A binder for this site on the Fe2OG dioxygenase domain of mouse prolyl 3-hydroxylase OGFOD1 faces a mixed surface: a strand offering backbone hydrogen bonds runs into a loop where leucines lie among acidic residues. Polar groups must find partners as water is displaced, and nonpolar ones must fit together. All structures and outcomes here are model predictions, untested by experiment.

Target sequence: PTIDMSCAKYEFTDALLCHDDELEGRRIAFILYLVPSWDRDLGGTLDLYDTDEHLQPKQIVKSLIPSWNKLVFFEVSPVSFHQVSEVLSEETSRLSISGWFYG

Starting minibinder, 81 residues: MEKEEIKLISEKVKIDDREDLEEIVKQIRKDYGDGHVVATLKRDRDTGELILYVYIYDKNGNVDIYVIERNKDGTVYMYLL

Modelled complex:
């Protein structure tokens, strides 16, 4: 088994469009947030989607706010749709370490 | 920045409209596979225009990064960053 891991930096206005992370071998996604202070007003949230009857993303049903030393895991699947909302902070960046466990 | 690959994407897309950019991503996914394509948006702070970056992964996790751009004639293409 292997692990991919990388650093990510989201700056003012950056957003990551909805996707499911499903690439061959990926099993578990993880994100470790390394932001000193962050709140919902600053965007950069991890938005989780539900799906319609055709298993396509429909709407955001939960948004997770980055916070210092917060570690998030989720299973990669054909319906694990998520995005990163636009970062609205001009003064600070959203820093994280993220990646996947493979199997 | 030099263009290394040019592909016509659409004749009627407004680059500064997120819905149109999301449609472009859907079209790219048809060519490369849904899970292989991830897209980011960045707004130019000076002009207000949205810039679309598209990340296309191969099976080994290697990635090519493309920029989506509109020509003067209104056609939309992507080129390798």
């Amino acid at each position: 088994p292997t692990i991919d891991m990388s650093c990510a930096k989201y700056e003012f206005t950056d957003a990551l469009l909805c996707h499911d992370d499903e690439l061959e071998g990926r099993r578990i996604a993880f994100i470790l947030y390394l932001v000193p202070s962050w709140d919902r007003d600053l965007g950069g949230t991890l938005d989780l989607y539900d799906t319609d009857e055709h298993l396509q993303p429909k709407q955001i049903v939960k948004s997770l706010i980055p916070s210092w030393n917060k570690l998030v895991f989720f299973e990669v699947s054909p319906v694990s749709f998520h995005q990163v909302s636009e970062v609205l902070s001009e003064e600070t960046s959203r820093l994280s370490i993220s990646g996947w466990f493979y199997g | 920045m030099e263009k290394e690959e040019i592909k016509l994407i659409s004749e009627k897309v407004k680059i500064d409209d997120r819905e149109d950019l999301e449609e472009i991503v859907k079209q790219i996914r048809k060519d490369y596979g849904d899970g292989h394509v991830v897209a980011t948006l960045k707004r130019d702070r000076d002009t207000g225009e949205l810039i679309l970056y598209v990340y296309i992964y191969d099976k080994n996790g290697n990635v090519d990064i493309y920029v989506i751009e509109r020509n003067k004639d209104g056609t939309v293409y992507m080129y390798l960053l």

The binder approaches with its first helix and its second and third strands. Every change is made in the binder, on the best design so far.

## Trial 1: A39S

Ala39, in the second strand, forms a backbone hydrogen bond with target Leu17 and packs against it. The computed result of A39S is much weaker binding. No reliable complex emerges, perhaps because a hydroxyl is costly to bury against leucine.

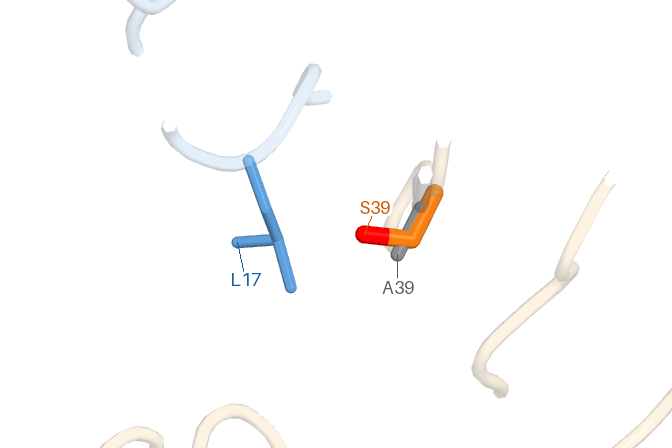
A39S beside target Leu17, with the old side chain gray, the new one orange and target residues blue. These views use one predicted model apiece and draw its polar contacts as dashes; a bond that most other predictions lack is treated as absent in the text.

## Trial 2: G35M, H36R, K42P

Loop residue Gly35 grazes target Asp20, Glu22 and Leu23. In the second strand, His36 rests on target Leu23 and Lys42 forms a salt bridge with target Asp14. Against the starting design, this trio likely loses heavily on binding. Proline could distort the strand, but no single change can be blamed.

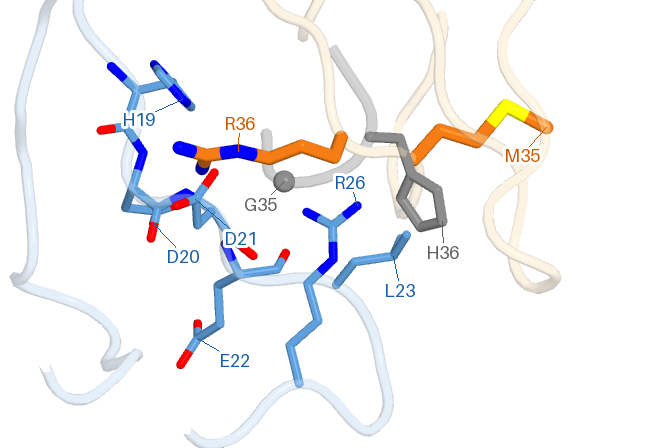
H36R and G35M overlaid on the earlier pose, near target Asp20, Glu22 and Leu23.

## Trial 3: A39V, L52R, K59Y

Ala39 sits against target Leu17, which third-strand Leu52 only brushes, while loop residue Lys59 skims target Glu24. Given these changes, the model expects greatly diminished binding. Added bulk or charge near that leucine may be responsible.

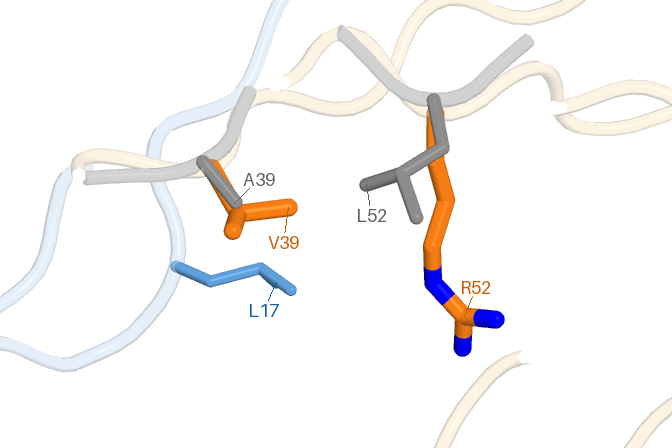
A39V and L52R beside target Leu17.

## Trial 4: R18K

Arg18, in the first helix, hydrogen-bonds to target Gln83. Carrying R18K, the binder forms a weaker predicted interaction, with no dependable placement. Lysine keeps the charge but may lack the reach and bonding geometry of arginine.

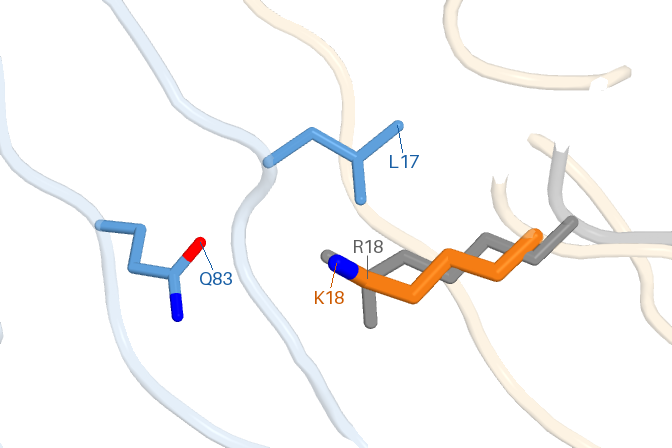
R18K with target Leu17 and Gln83.

## Trial 5: E22F, R29V, A39P

In the first helix, Glu22 lightly touches target Leu17 and Arg29 hydrogen-bonds to the backbone of target Cys18. Ala39 pairs with the target's Leu17 backbone. Together, the changes are predicted to hurt binding badly. Valine has no side-chain hydrogen-bond donor and proline no backbone NH, so either could contribute.

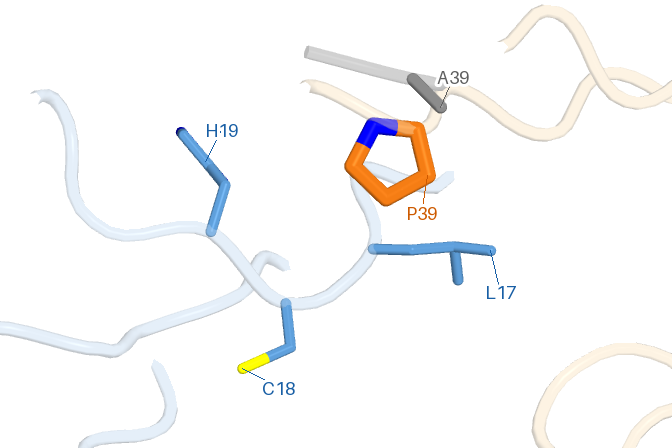
A39P near target Leu17, Cys18 and His19.

## Trial 6: R18Q

This change again replaces the arginine bonded to target Gln83. The calculation for R18Q gives weaker binding and an uncertain pose. Glutamine can donate hydrogen bonds, but is possibly too short to make this one.

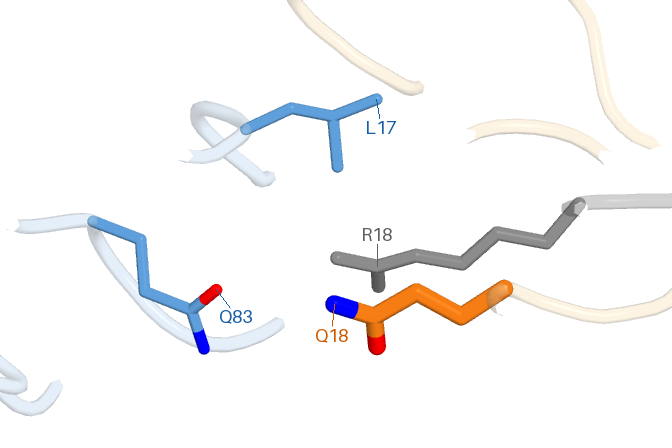
R18Q with target Leu17 and Gln83.

## Trial 7: K42I

Here the lysine paired with target Asp14 is replaced alone. Against the best design so far, K42I likely loses by a wide margin. Isoleucine suits strands, so the missing positive charge is the more plausible cause.

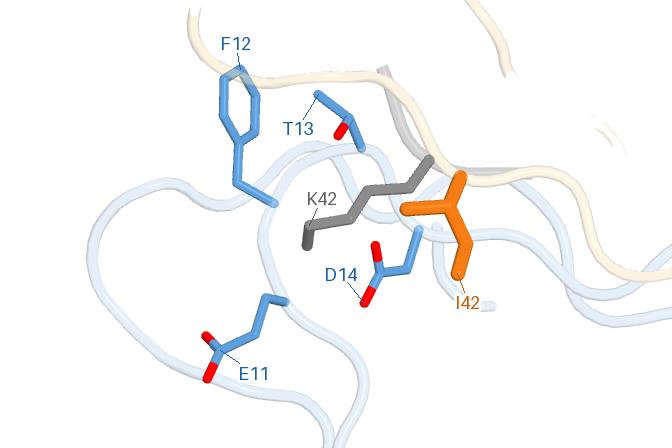
K42I beside target Glu11 through Asp14.

## Trial 8: E22S

The binder's Glu22 makes only glancing contact with target Leu17. Given E22S, the model expects diminished binding. So faint a contact does not explain the loss, although serine's poor helix propensity might.

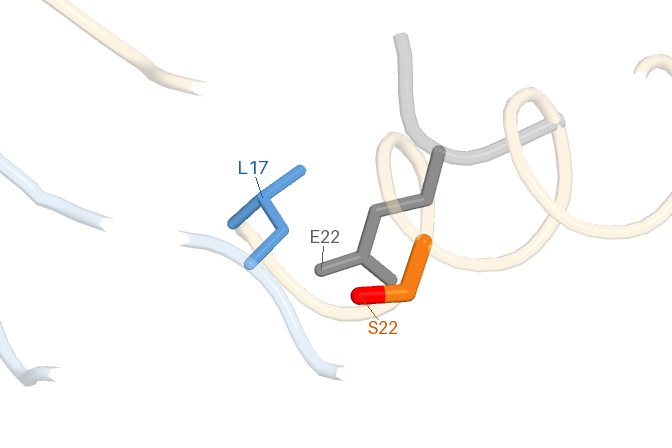
E22S beside target Leu17.

## Trial 9: K42L

Leucine now replaces the salt-bridge partner of target Asp14. Carrying K42L, the binder interacts far more weakly in the model. Two differently shaped hydrocarbons give the same result, suggesting that this position needs to complement the acid.

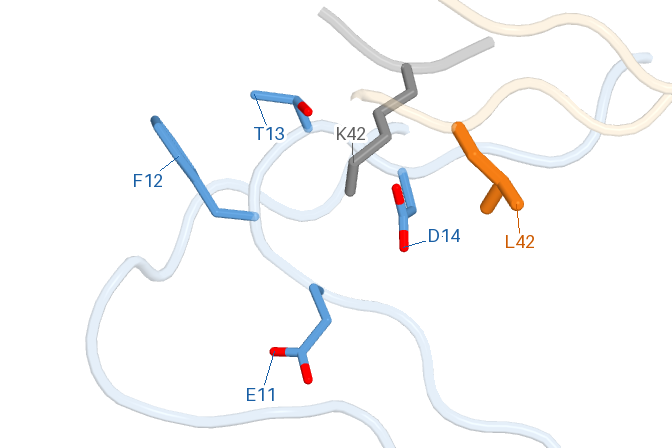
K42L beside target Glu11 through Asp14.

## Trial 10: A39W, L41V, Y57E

Ala39 and second-strand Leu41 both touch target Leu17, and Leu41 also forms a backbone hydrogen bond with target Ala15. Third-strand Tyr57 leans on target Leu23. The combination is predicted to harm binding severely. Tryptophan may crowd the paired strands and glutamate may repel the acidic loop, but their effects cannot be separated.

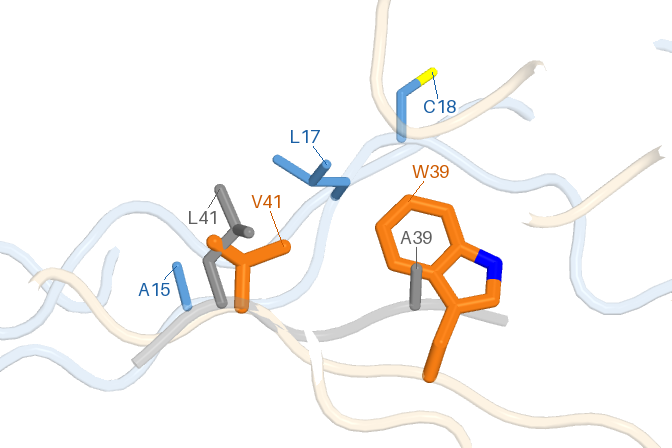
L41V and A39W near target Ala15, Leu17 and Cys18.

## Trial 11: R45K

Arg45, in a binder loop, lies against target Phe12 and forms a salt bridge with target Glu90. Computed binding with R45K is essentially unaltered. Lysine holds no lasting target contact, so arginine's interactions apparently add little. The starting design remains the best so far.

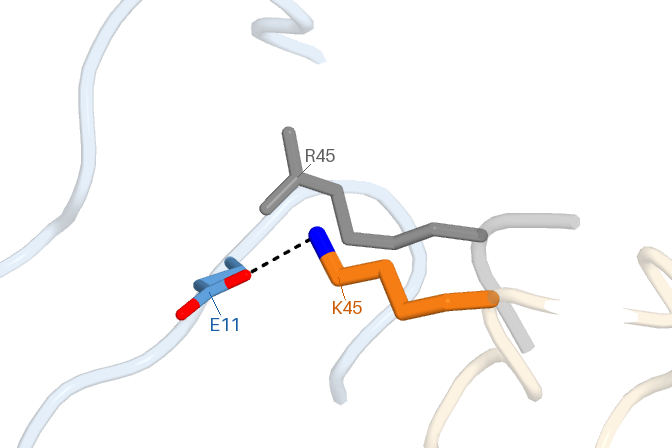
R45K near target Glu11, with the old binder overlaid on the new pose.

## Trial 12: R18E

This change reverses the charge of the residue bonded to target Gln83. Against the starting design, R18E likely loses heavily. The penalty exceeds that of lysine or glutamine, as might be expected from adding an acid near an acid-rich surface.

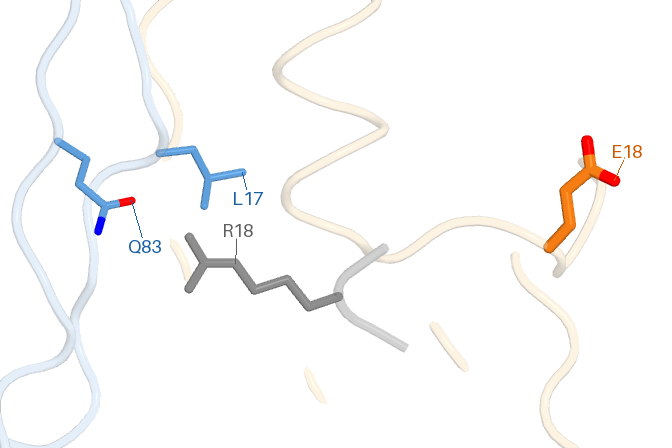
R18E overlaid on the earlier pose, with target Leu17 and Gln83.

## Trial 13: R43Q

Arg43, in the second strand, packs against target Thr13 and shares a backbone hydrogen bond with it. Given R43Q, the model expects reduced binding and finds no settled pose. Glutamine has the same backbone, which points to arginine's length or charge as useful.

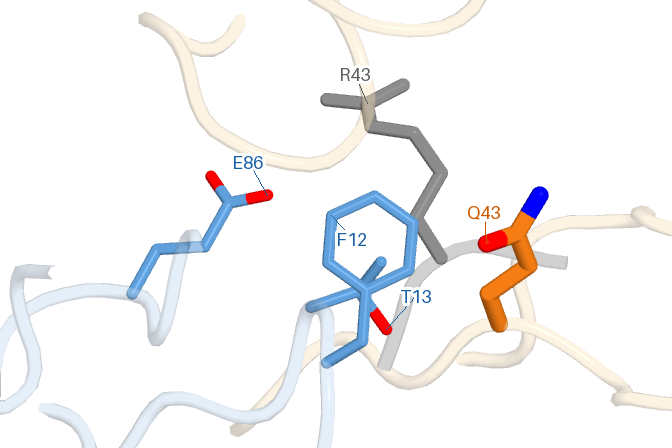
R43Q overlaid on the earlier pose, with target Phe12, Thr13 and Glu86.

## Trial 14: L41S

Leu41 bonds to the backbone of target Ala15 and presses its side chain against target Leu17. Carrying L41S, the binder forms a much stronger predicted interaction, and this becomes the best design so far.

Ser41 keeps the backbone bond but gives up the leucine contact. The binder's Arg18 and Glu22 gain hydrogen bonds to the backbones of target Leu16 and Cys18 respectively, and its Arg43 reaches target Glu86. Meanwhile, binder Val38 loses its packing with target Leu16 and His19, as does binder Tyr57 with target Leu23. A smaller side chain probably lets the helix settle closer to the target.

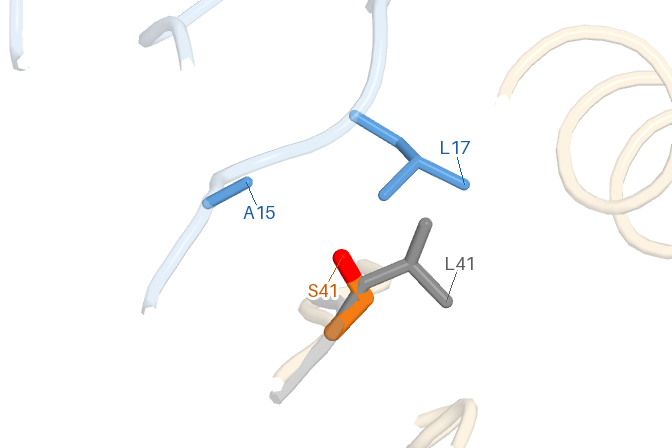
L41S beside target Ala15 and Leu17.

## Trial 15: E22Y, A39F, K42Y

In the Ser41 design, Glu22 packs against target Leu17 and Cys18 and bonds to the latter's backbone. Ala39 still pairs with target Leu17, while Lys42 only brushes target Thr13 and Asp14. These changes are predicted to hurt binding greatly. Three aromatic rings may simply not fit.

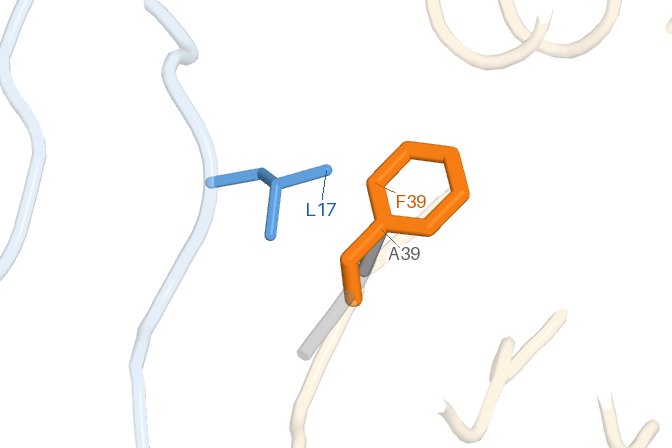
A39F overlaid on the earlier pose, beside target Leu17.

## Trial 16: E22A, H36N, K42N

Glu22 bonds to target Cys18, His36 rests on target Leu23, and Lys42 grazes target Asp14. The computed result of shortening all three is much weaker binding. Lost hydrogen bonding, packing or positive charge could each play a part.

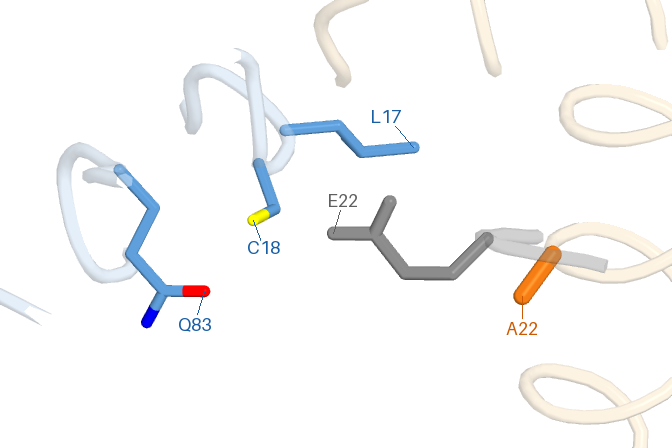
E22A overlaid on the earlier pose, with target Leu17, Cys18 and Gln83.

## Trial 17: R18L

Arg18 now hydrogen-bonds to target Gln83 and the backbones of target Leu16 and Val84, and packs against target Leu17. Against the Ser41 design, R18L likely ties on binding, and it is not kept.

Leu18 merely skims target Glu86, and binder Arg43 loses its contact there. The contacts do not explain this tolerance. The earlier replacements were made with Leu41 present, so the Ser41 design may depend less on Arg18.

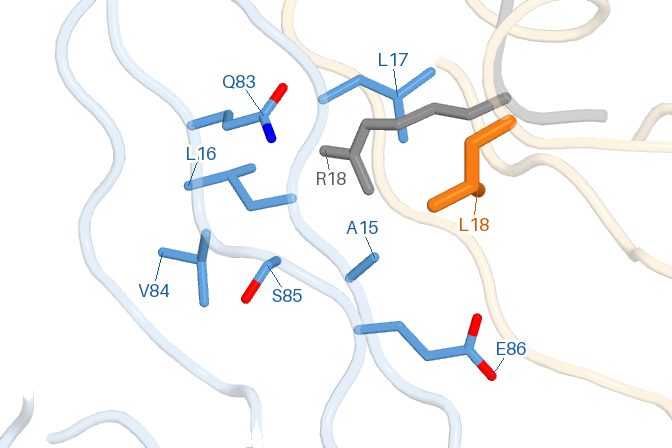
R18L near target Leu16, Leu17, Gln83, Val84 and Glu86.

## Trial 18: H36L, S41A, K42R

His36 touches target Leu23, Ser41 bonds to the backbone of target Ala15, and Lys42 lightly contacts target Thr13 and Asp14. Given these changes, the model expects improved binding, and all three are kept.

Leu36 spreads across target Asp21, Glu22 and Leu23. Ala41 preserves the backbone bond, and Arg42 packs against target Asp14. Binder Val38 and Tyr57 regain target His19 and Leu23 respectively, while the three contacts gained with L41S disappear. Broader coverage of the loop may outweigh those losses, but no change can be credited individually.

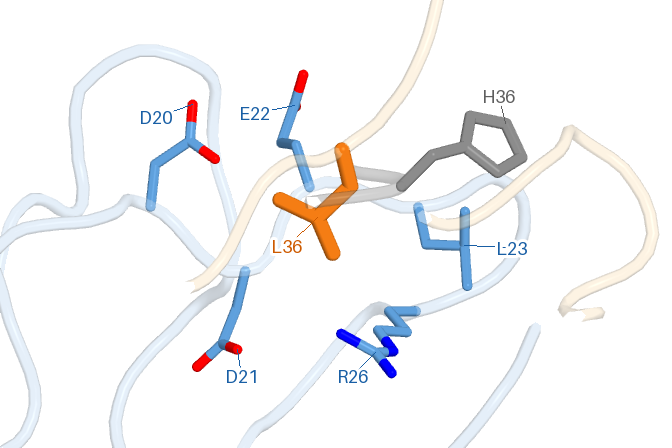
H36L near target Asp20 through Leu23 and Arg26.

## What the target favors

The best design overall differs from the start by H36L, L41A and K42R. It has a confidently modelled interface and much stronger predicted binding.

Final sequence: MEKEEIKLISEKVKIDDREDLEEIVKQIRKDYGDGLVVATARRDRDTGELILYVYIYDKNGNVDIYVIERNKDGTVYMYLL

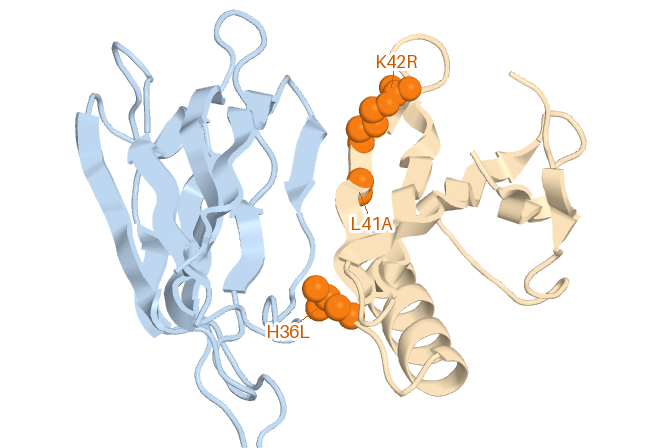
The final complex, with the target pale blue, the binder pale orange and side chains that differ from the start as orange spheres.

The predictions favor a binder strand that hydrogen-bonds through positions 39, 41 and 43 to target Leu17, Ala15 and Thr13. Small side chains suit this stretch: alanine at 39, and serine or alanine at 41. Long, positive ones suit 42, beside target Asp14, and 43.

Around this core, binder Thr40 covers target Leu16, while Leu36, Val38 and Tyr57 cover the target's loop at His19 and Leu23. From the helix, binder Glu22 rests on target Leu17 and Arg29 bonds to the backbone of target Cys18. The binder's Arg45 appears replaceable, and its Arg18 matters in the starting design but seemingly less once position 41 is small.

The predictions argue against isoleucine or leucine at 42, an acid at 18, and serine at 22 or 39. Larger residues and proline at 39 also look unfavorable, though they were tried only alongside other changes.